The target is ApaG, a Co2+/Mg2+ efflux protein from Oceanospirillum.

Target sequence: MTELTSPTTPEQPENVADLIAVSVEPRFIKAESSADKAQHVFSYRVTIKNGHASTVQVLGRYWKITDGNGSEEEVSGKGVVGEQPVIPSGEQYVYTSGAVFPTPIGFMQGHLELLDVDKGETFKVLVPTFRLAMPSILQ

Starting nanobody, numbered sequentially rather than by an antibody scheme: QLQLVESGGGLVQAGGSMRLSCAASGSIFLSFEGWHRQAPGKQRELVAAIFFSATFYDDSVKGRFTISRDNTKNTVYLQMNSLKVEDTAVYYCARERVGRGRRYYWGQGTQVTVSS

Predicted structure:
């Protein structure tokens, strides 16, 4: 192997990030929420499926978190829920974490940073914006 | 400055029960709290978590383990019933600060050994 990269690529027919499927299932926790206190509590379950031929390791995450007033917070750090899971080819990792918003709706977006364990190279997997919403606001 | 201390581990026969405790000292903050375990030769995994009154469990322990919290003692518990040899691991409690300045805090671990 003489080079690890194509010329400024997009272009390898196999985009490594496209082989990692990330899905997010948010849930409203009604019993802990109070509109009078401007407290809307959610959990979110993240599933990371490794469709890559290599083993990957989750190194960290970045979230941009936006509430219904447009106020933003950024979060980054090592791991997910305190772990840097190793995910063999064809396997998945599932975790759950929480969020609290002053508004009945909010949004999260960002990316995971992964290591291709076999190649020793890092790459990012985008997590498209997902909505955390109190069900009654959705109708 | 937050310190988490696990207790309650030890040796137990398969089919038995054990309760782990995680006492926190230091700052109180809004947190997602959990128990993780690491079996020999395996990566550490989240087993159970609690956030306010909502609880979450790995499928391998659902129905056998119960997480609970005593806010007056700032202590989280893991009740483990119907224990299996594959539950043998070092169990760690952890707390994720939720909101501004997210951070993850770990205890030092307590050994649980399930003998057949």
């Amino acid at each position: 192997m003489t080079e690890l990269t194509s010329p400024t690529t997009p272009e390898q027919p196999e985009n490594v990030a496209d082989l990692i499927a990330v899905s997010v299932e948010p849930r409203f926790i009604k019993a802990e929420s109070s509109a009078d206190k401007a407290q809307h509590v959610f959990s979110y379950r993240v599933t990371i499926k490794n469709g890559h031929a290599s083993t990957v390791q989750v190194l960290g995450r970045y979230w941009k978190i936006t509430d219904g007033n447009g106020s933003e917070e950024e979060v980054s750090g090592k791991g997910v829920v305190g772990e840097q899971p190793v995910i063999p080819s064809g396997e998945q990792y599932v975790y759950t974490s929480g969020a609290v918003f002053p508004t009945p709706i909010g949004f999260m977006q960002g990316h995971l940073e992964l290591l291709d364990v076999d190649k020793g190279e890092t790459f990012k997997v985008l997590v498209p914006t997902f909505r955390l919403a109190m069900p009654s606001i959705l109708q | 400055q937050l310190q988490l201390v696990e207790s309650g581990g030890g040796l137990v026969q398969a089919g038995g029960s054990m309760r782990l405790s995680c006492a926190a000292s230091g700052s109180i903050f809004l947190s997602f709290e959990g128990w993780h375990r690491q079996a020999p030769g395996k990566q550490r995994e989240l087993v159970a978590a609690i956030f306010f009154s909502a609880t979450f469990y790995d499928d391998s322990v659902k129905g056998r383990f119960t997480i609970s919290r005593d806010n007056t003692k700032n202590t989280v518990y893991l009740q483990m019933n119907s224990l299996k040899v594959e539950d043998t691991a070092v169990y760690y409690c952890a707390r994720e600060r939720v909101g501004r300045g997210r951070r993850y805090y770990w205890g030092q671990g307590t050994q649980v050994t399930v003998s057949s």

Every structure and outcome here is a computed prediction, and none is a laboratory measurement.

What does isoleucine in place of Gly99 do in the nanobody's CDR3 loop? It is predicted to be neutral. Glycine only brushes the target's Glu73, while isoleucine rests against the target's Val100. That added hydrophobic contact brings no clear gain, so the starting design remains the baseline.

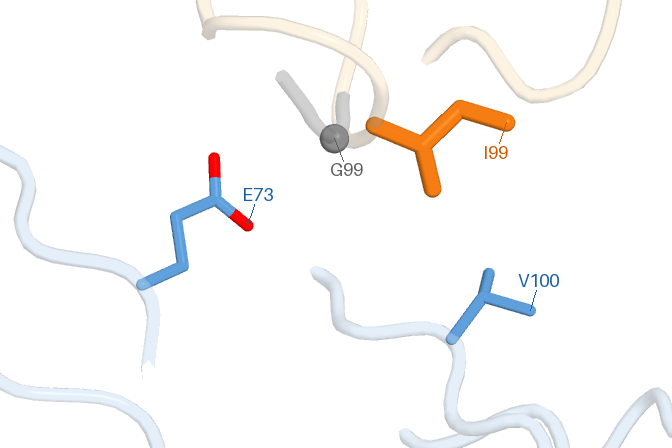
Isoleucine in place of Gly99 near target Glu73 and Val100, with the old residue gray, the new one orange and the target blue. The close-ups each come from a single predicted structure, whose polar contacts are dashed; some don't hold up in repeat predictions, and the text doesn't count them.

How about histidine in place of Phe52, in CDR2? Predicted affinity falls. Phenylalanine lies against the target's Glu32 and Val41, and with histidine the nanobody cannot be placed reliably. The smaller, more polar ring probably covers the valine less well.

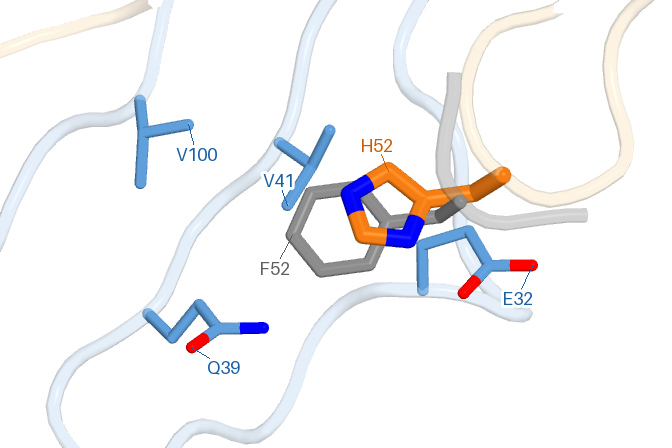
Histidine in place of Phe52, with target Glu32, Gln39, Val41 and Val100.

What if isoleucine in place of Phe51 comes with tryptophan in place of Tyr104? The pair is predicted to be deleterious. In the baseline, CDR2's Phe51 covers target Val41 and Gly98, while CDR3's Tyr104 sits on target Val81 and Gly82 and hydrogen-bonds to the Val81 backbone. Either change of shape might spoil the fit, but the new contacts are uncertain.

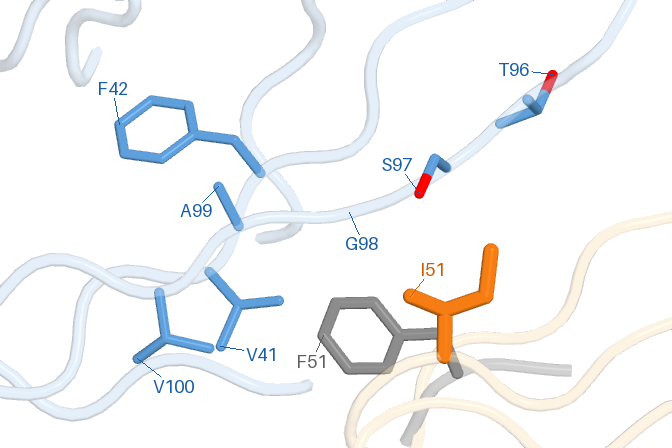
Isoleucine in place of Phe51, near target Val41 and Gly98.

And alanine in place of Phe51, with isoleucine in place of Arg102? Predicted affinity drops, and no dependable binding geometry emerges. Alanine removes the ring. In CDR3, arginine leans on target Val75 and hydrogen-bonds to the backbone of target Gly98, a bond that an isoleucine side chain cannot make. Either loss could matter.

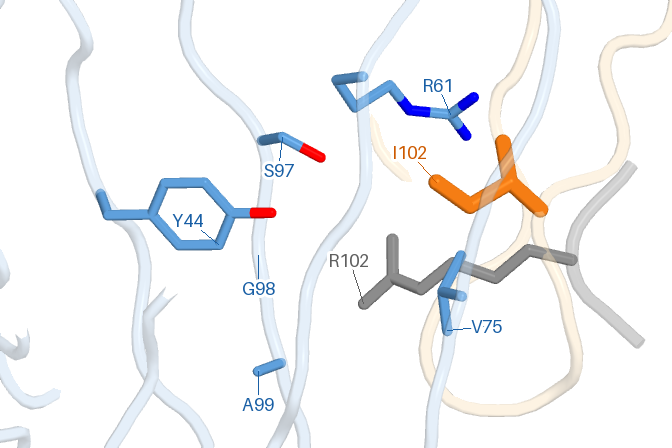
Isoleucine in place of Arg102, near target Arg61, Val75 and Gly98.

How does CDR2 respond to leucine in place of Phe51, histidine in place of Ser53 and threonine in place of Phe56? The combination is predicted to be deleterious. It removes the serine that hydrogen-bonds to target Glu32, along with two rings, including Phe56's against target Ser43 and Thr96. The resulting pose is unclear, and no single mutation can be blamed.

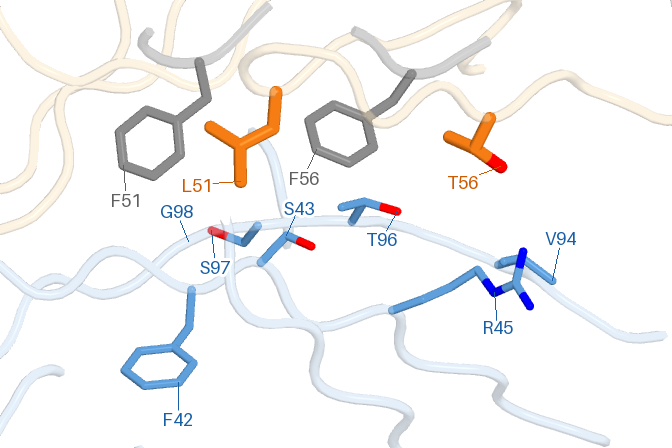
Leucine in place of Phe51 and threonine in place of Phe56, near target Ser43, Thr96 and Gly98.

What about lysine in place of Ser53 alone? Predicted affinity falls. Lysine might seem a natural partner for the target's acidic Glu32, but serine already hydrogen-bonds to it through both backbone and side chain. The lysine design has no trustworthy pose, which suggests that a compact fit matters more here than opposite charge.

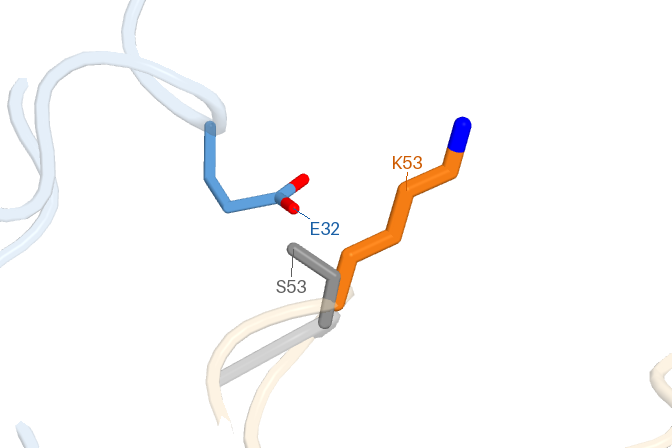
Lysine in place of Ser53, beside target Glu32.

What happens with arginine in place of Phe52, leucine in place of Ala54 and asparagine in place of Arg100? Together they are predicted to be deleterious, with the new interface unresolved. Ala54 only grazes target Ile29, as Arg100 does target Glu73. Losing the well-packed Phe52 ring is a plausible cause, given the histidine result, and could mask the other mutations' effects.

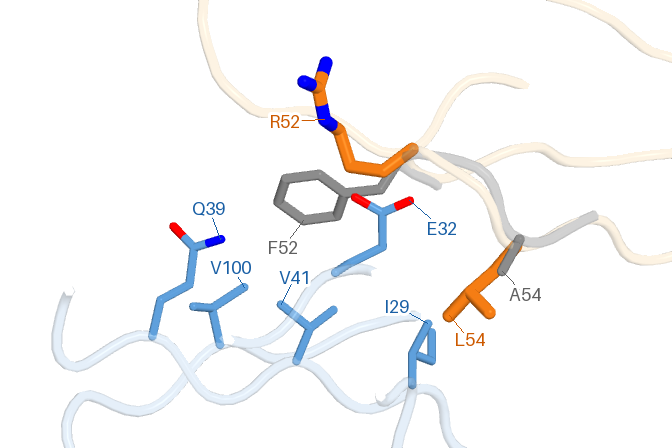
Arginine in place of Phe52 and leucine in place of Ala54, overlaid on the baseline pose near target Ile29, Glu32 and Val41.

How do histidine in place of Phe32, lysine in place of Ser53 and tyrosine in place of Arg102 fare? Predicted affinity declines, leaving the docking uncertain. CDR1's Phe32 normally lies along target Thr96 and Ser97, and Arg102 reaches the same strand. Because the lysine is unfavorable by itself, this design says little about the other two mutations.

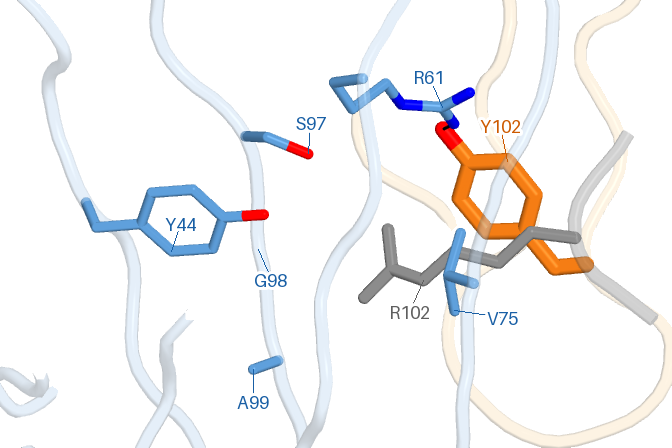
Tyrosine in place of Arg102, near target Arg61, Val75 and Gly98.

What comes of histidine in place of Phe51 with serine in place of Tyr104? Predicted affinity falls sharply, and the complex has no convincing arrangement. Both replacements are smaller and more polar, so they may weaken hydrophobic packing at target Val41 and Val81 at once.

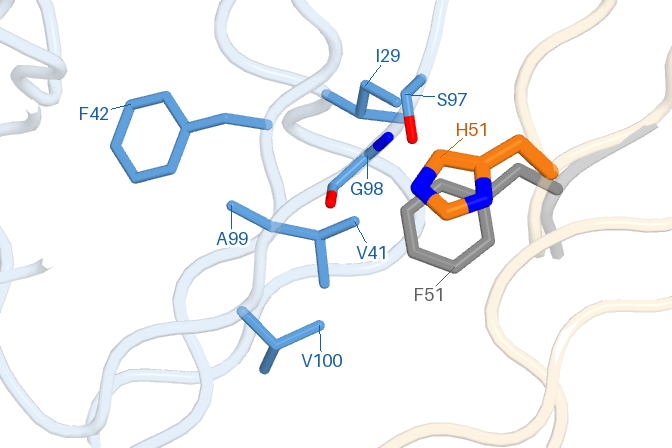
Histidine in place of Phe51, overlaid on the baseline pose near target Val41, Gly98 and Val100.

What does CDR3 make of tryptophan in place of Glu96? The mutation is predicted to be deleterious, so the starting design is still the baseline. Glutamate hydrogen-bonds to target Ser97, with the target's positive Arg61 nearby. Tryptophan's contacts cannot be assigned with confidence, but a bulky, uncharged ring probably suits this polar spot poorly.

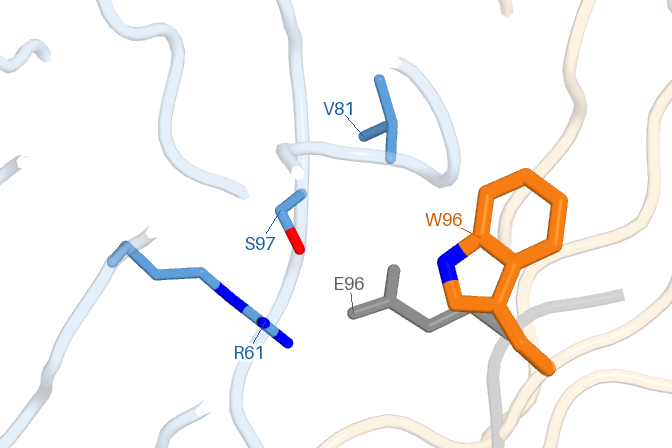
Tryptophan in place of Glu96, near target Arg61, Val81 and Ser97.

And isoleucine in place of Ala54, in CDR2? Predicted affinity rises sharply, and this design becomes the baseline. Where alanine hardly reaches target Ile29, isoleucine nestles against it, probably burying more hydrophobic surface.

Other contacts shift too. The nanobody's Leu46 and Phe52 gain packing with target Val81 and Val100, respectively, and its Gln43 hydrogen-bonds to the backbone of target Gln84. Its Phe56 loses touch with target Ser43.

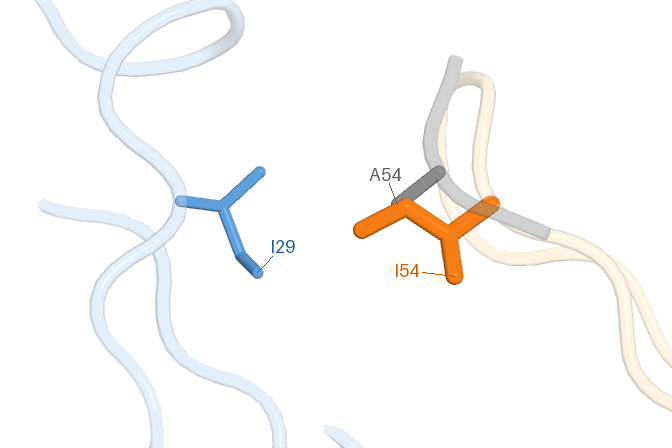
Isoleucine in place of Ala54, beside target Ile29.

What follows from glutamine in place of Phe32, glycine in place of Arg100 and isoleucine in place of Tyr104? The set is predicted to be beneficial, and all three join Ile54 in the baseline. Glutamine trades the ring's packing against target Val81, Thr96 and Ser97 for hydrogen bonds to the backbone of target Thr96 and Gly98. Glycine's own backbone bonds to target Glu73, which arginine merely skimmed, perhaps because the loop bends more freely.

Isoleucine, however, gives up tyrosine's hydrogen bonds and most of its packing at target Val81 and Gly82. The gain belongs to the combination, and some of its parts may carry a cost.

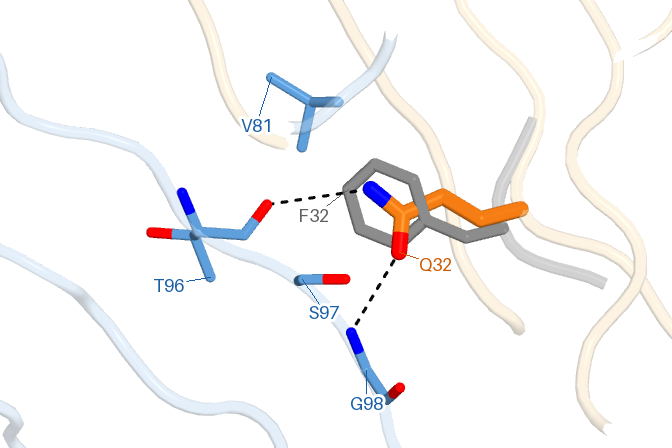
Glutamine in place of Phe32, with target Val81, Thr96, Ser97 and Gly98.

How about aspartate in place of Phe52, with valine in place of Gly101? This is predicted to be strongly deleterious, with no settled pose. Aspartate removes the ring's contacts with target Glu32, Val41 and Val100, and may repel the glutamate. CDR3's Gly101 lightly touches target Glu73, Val75 and Ser76, so valine could also crowd that surface or restrict the loop.

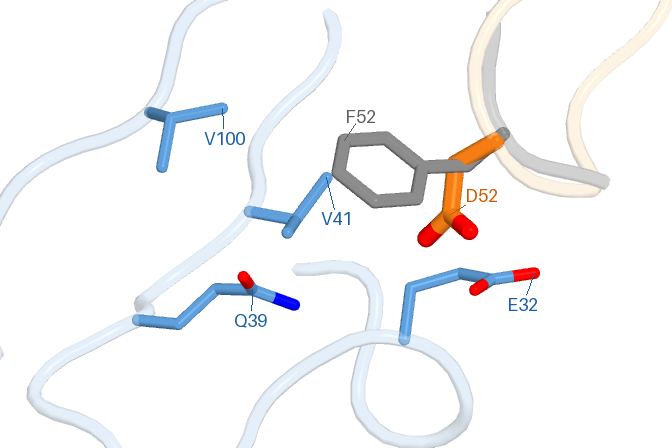
Aspartate in place of Phe52, overlaid on the baseline pose near target Glu32, Val41 and Val100.

What if asparagine in place of Phe56 and asparagine in place of Gly99 accompany valine in place of Gly101? Predicted affinity falls steeply, and the new contacts are unclear. The design loses a ring that rests on target Thr96, plus two glycines near target Glu73. Position 99 tolerated isoleucine earlier, which points tentatively to the other two mutations.

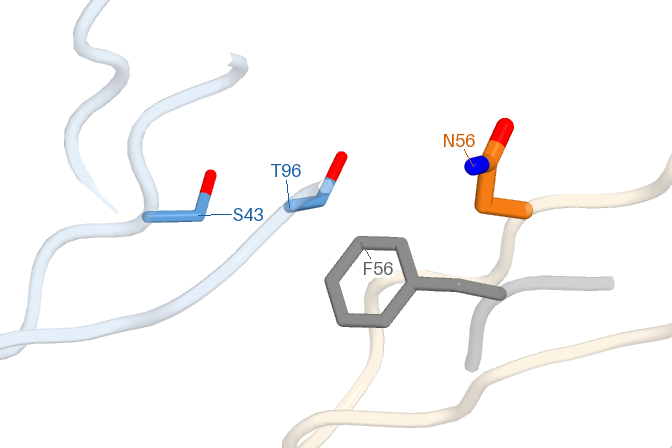
Asparagine in place of Phe56, near target Ser43 and Thr96.

How does CDR1 take proline in place of Leu30 and phenylalanine in place of Gln32? Predicted affinity rises, and both mutations enter the baseline. Proline sits against target Val100, which leucine by now scarcely meets. The restored phenylalanine exchanges glutamine's hydrogen bonds for packing with target Val81, Thr96 and Ser97, and the nanobody's Val98 gains contact with target Ala99. Proline may also steady the loop, though the two mutations' contributions cannot be separated.

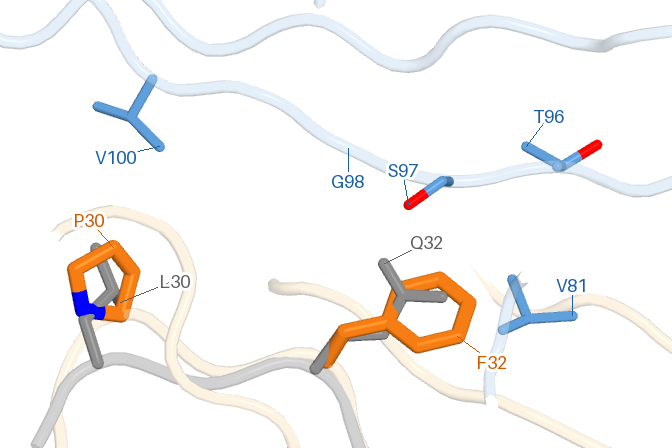
Proline in place of Leu30 and phenylalanine in place of Gln32, near target Val81, Thr96, Ser97 and Val100.

What about threonine in place of Phe52 with methionine in place of Ile54? The pair is predicted to be highly deleterious, so the baseline stands. Threonine meets target Ile29 and Glu32 but lacks the ring's contacts with target Gln39, Val41 and Val100. Methionine lies against target Ser43 instead of Ile29.

The nanobody's Ser53 also loses its hydrogen bonds to target Glu32, and its Phe56 leaves target Thr96. Its Phe51 and Val98 pick up target Ser43 and Gly98, respectively, which apparently does not make up for the disturbance across CDR2.

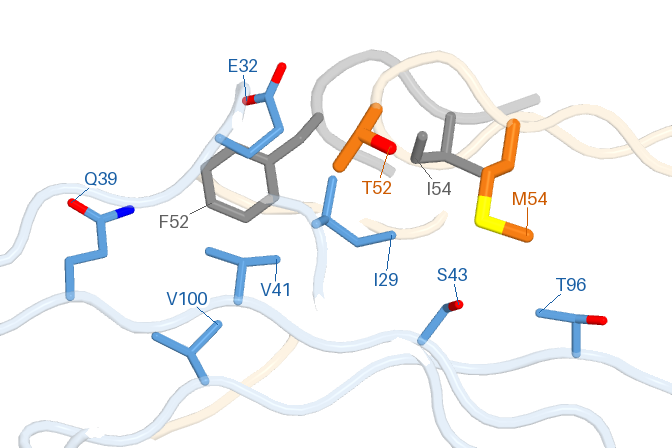
Threonine in place of Phe52 and methionine in place of Ile54, near target Ile29, Glu32, Val41 and Ser43.

The best design overall has proline in place of Leu30, isoleucine in place of Ala54, glycine in place of Arg100 and isoleucine in place of Tyr104. Its interface is confidently modelled, and its predicted affinity is far above the starting design's.

Final sequence: QLQLVESGGGLVQAGGSMRLSCAASGSIFPSFEGWHRQAPGKQRELVAAIFFSITFYDDSVKGRFTISRDNTKNTVYLQMNSLKVEDTAVYYCARERVGGGRRIYWGQGTQVTVSS

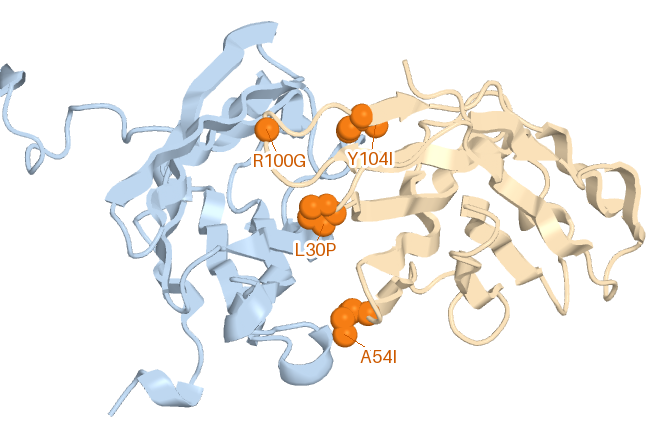
The whole final complex, with the target pale blue, the nanobody pale orange and side chains that differ from the start as orange spheres.

Against ApaG, the predictions favor a largely hydrophobic CDR2. That means phenylalanines at 51 and 52 around target Val41, another at 56 on target Thr96, and isoleucine at 54 to reach target Ile29. Among them, a small serine at 53 hydrogen-bonds to target Glu32. Single mutations support the choices at 52, 53 and 54, while the evidence at 51 and 56 comes from combinations.

In CDR1, they favor proline at 30 together with phenylalanine at 32. The preferred CDR3 is more polar: Glu96 forms a salt bridge with target Arg61, Arg102 hydrogen-bonds to target Ser97 and Gly98 despite Arg61's nearby like charge, and glycines at 100 and 101 offer their backbones to target Glu73. The framework's His36 and Arg44 hold target Glu83, though neither is varied here.

The changes to avoid, on these predictions, are polar or charged replacements for the nanobody's Phe52, a long side chain at 53 and a bulky ring at 96. With less certainty, the same goes for removing the phenylalanines at 51 and 56 or putting valine at 101.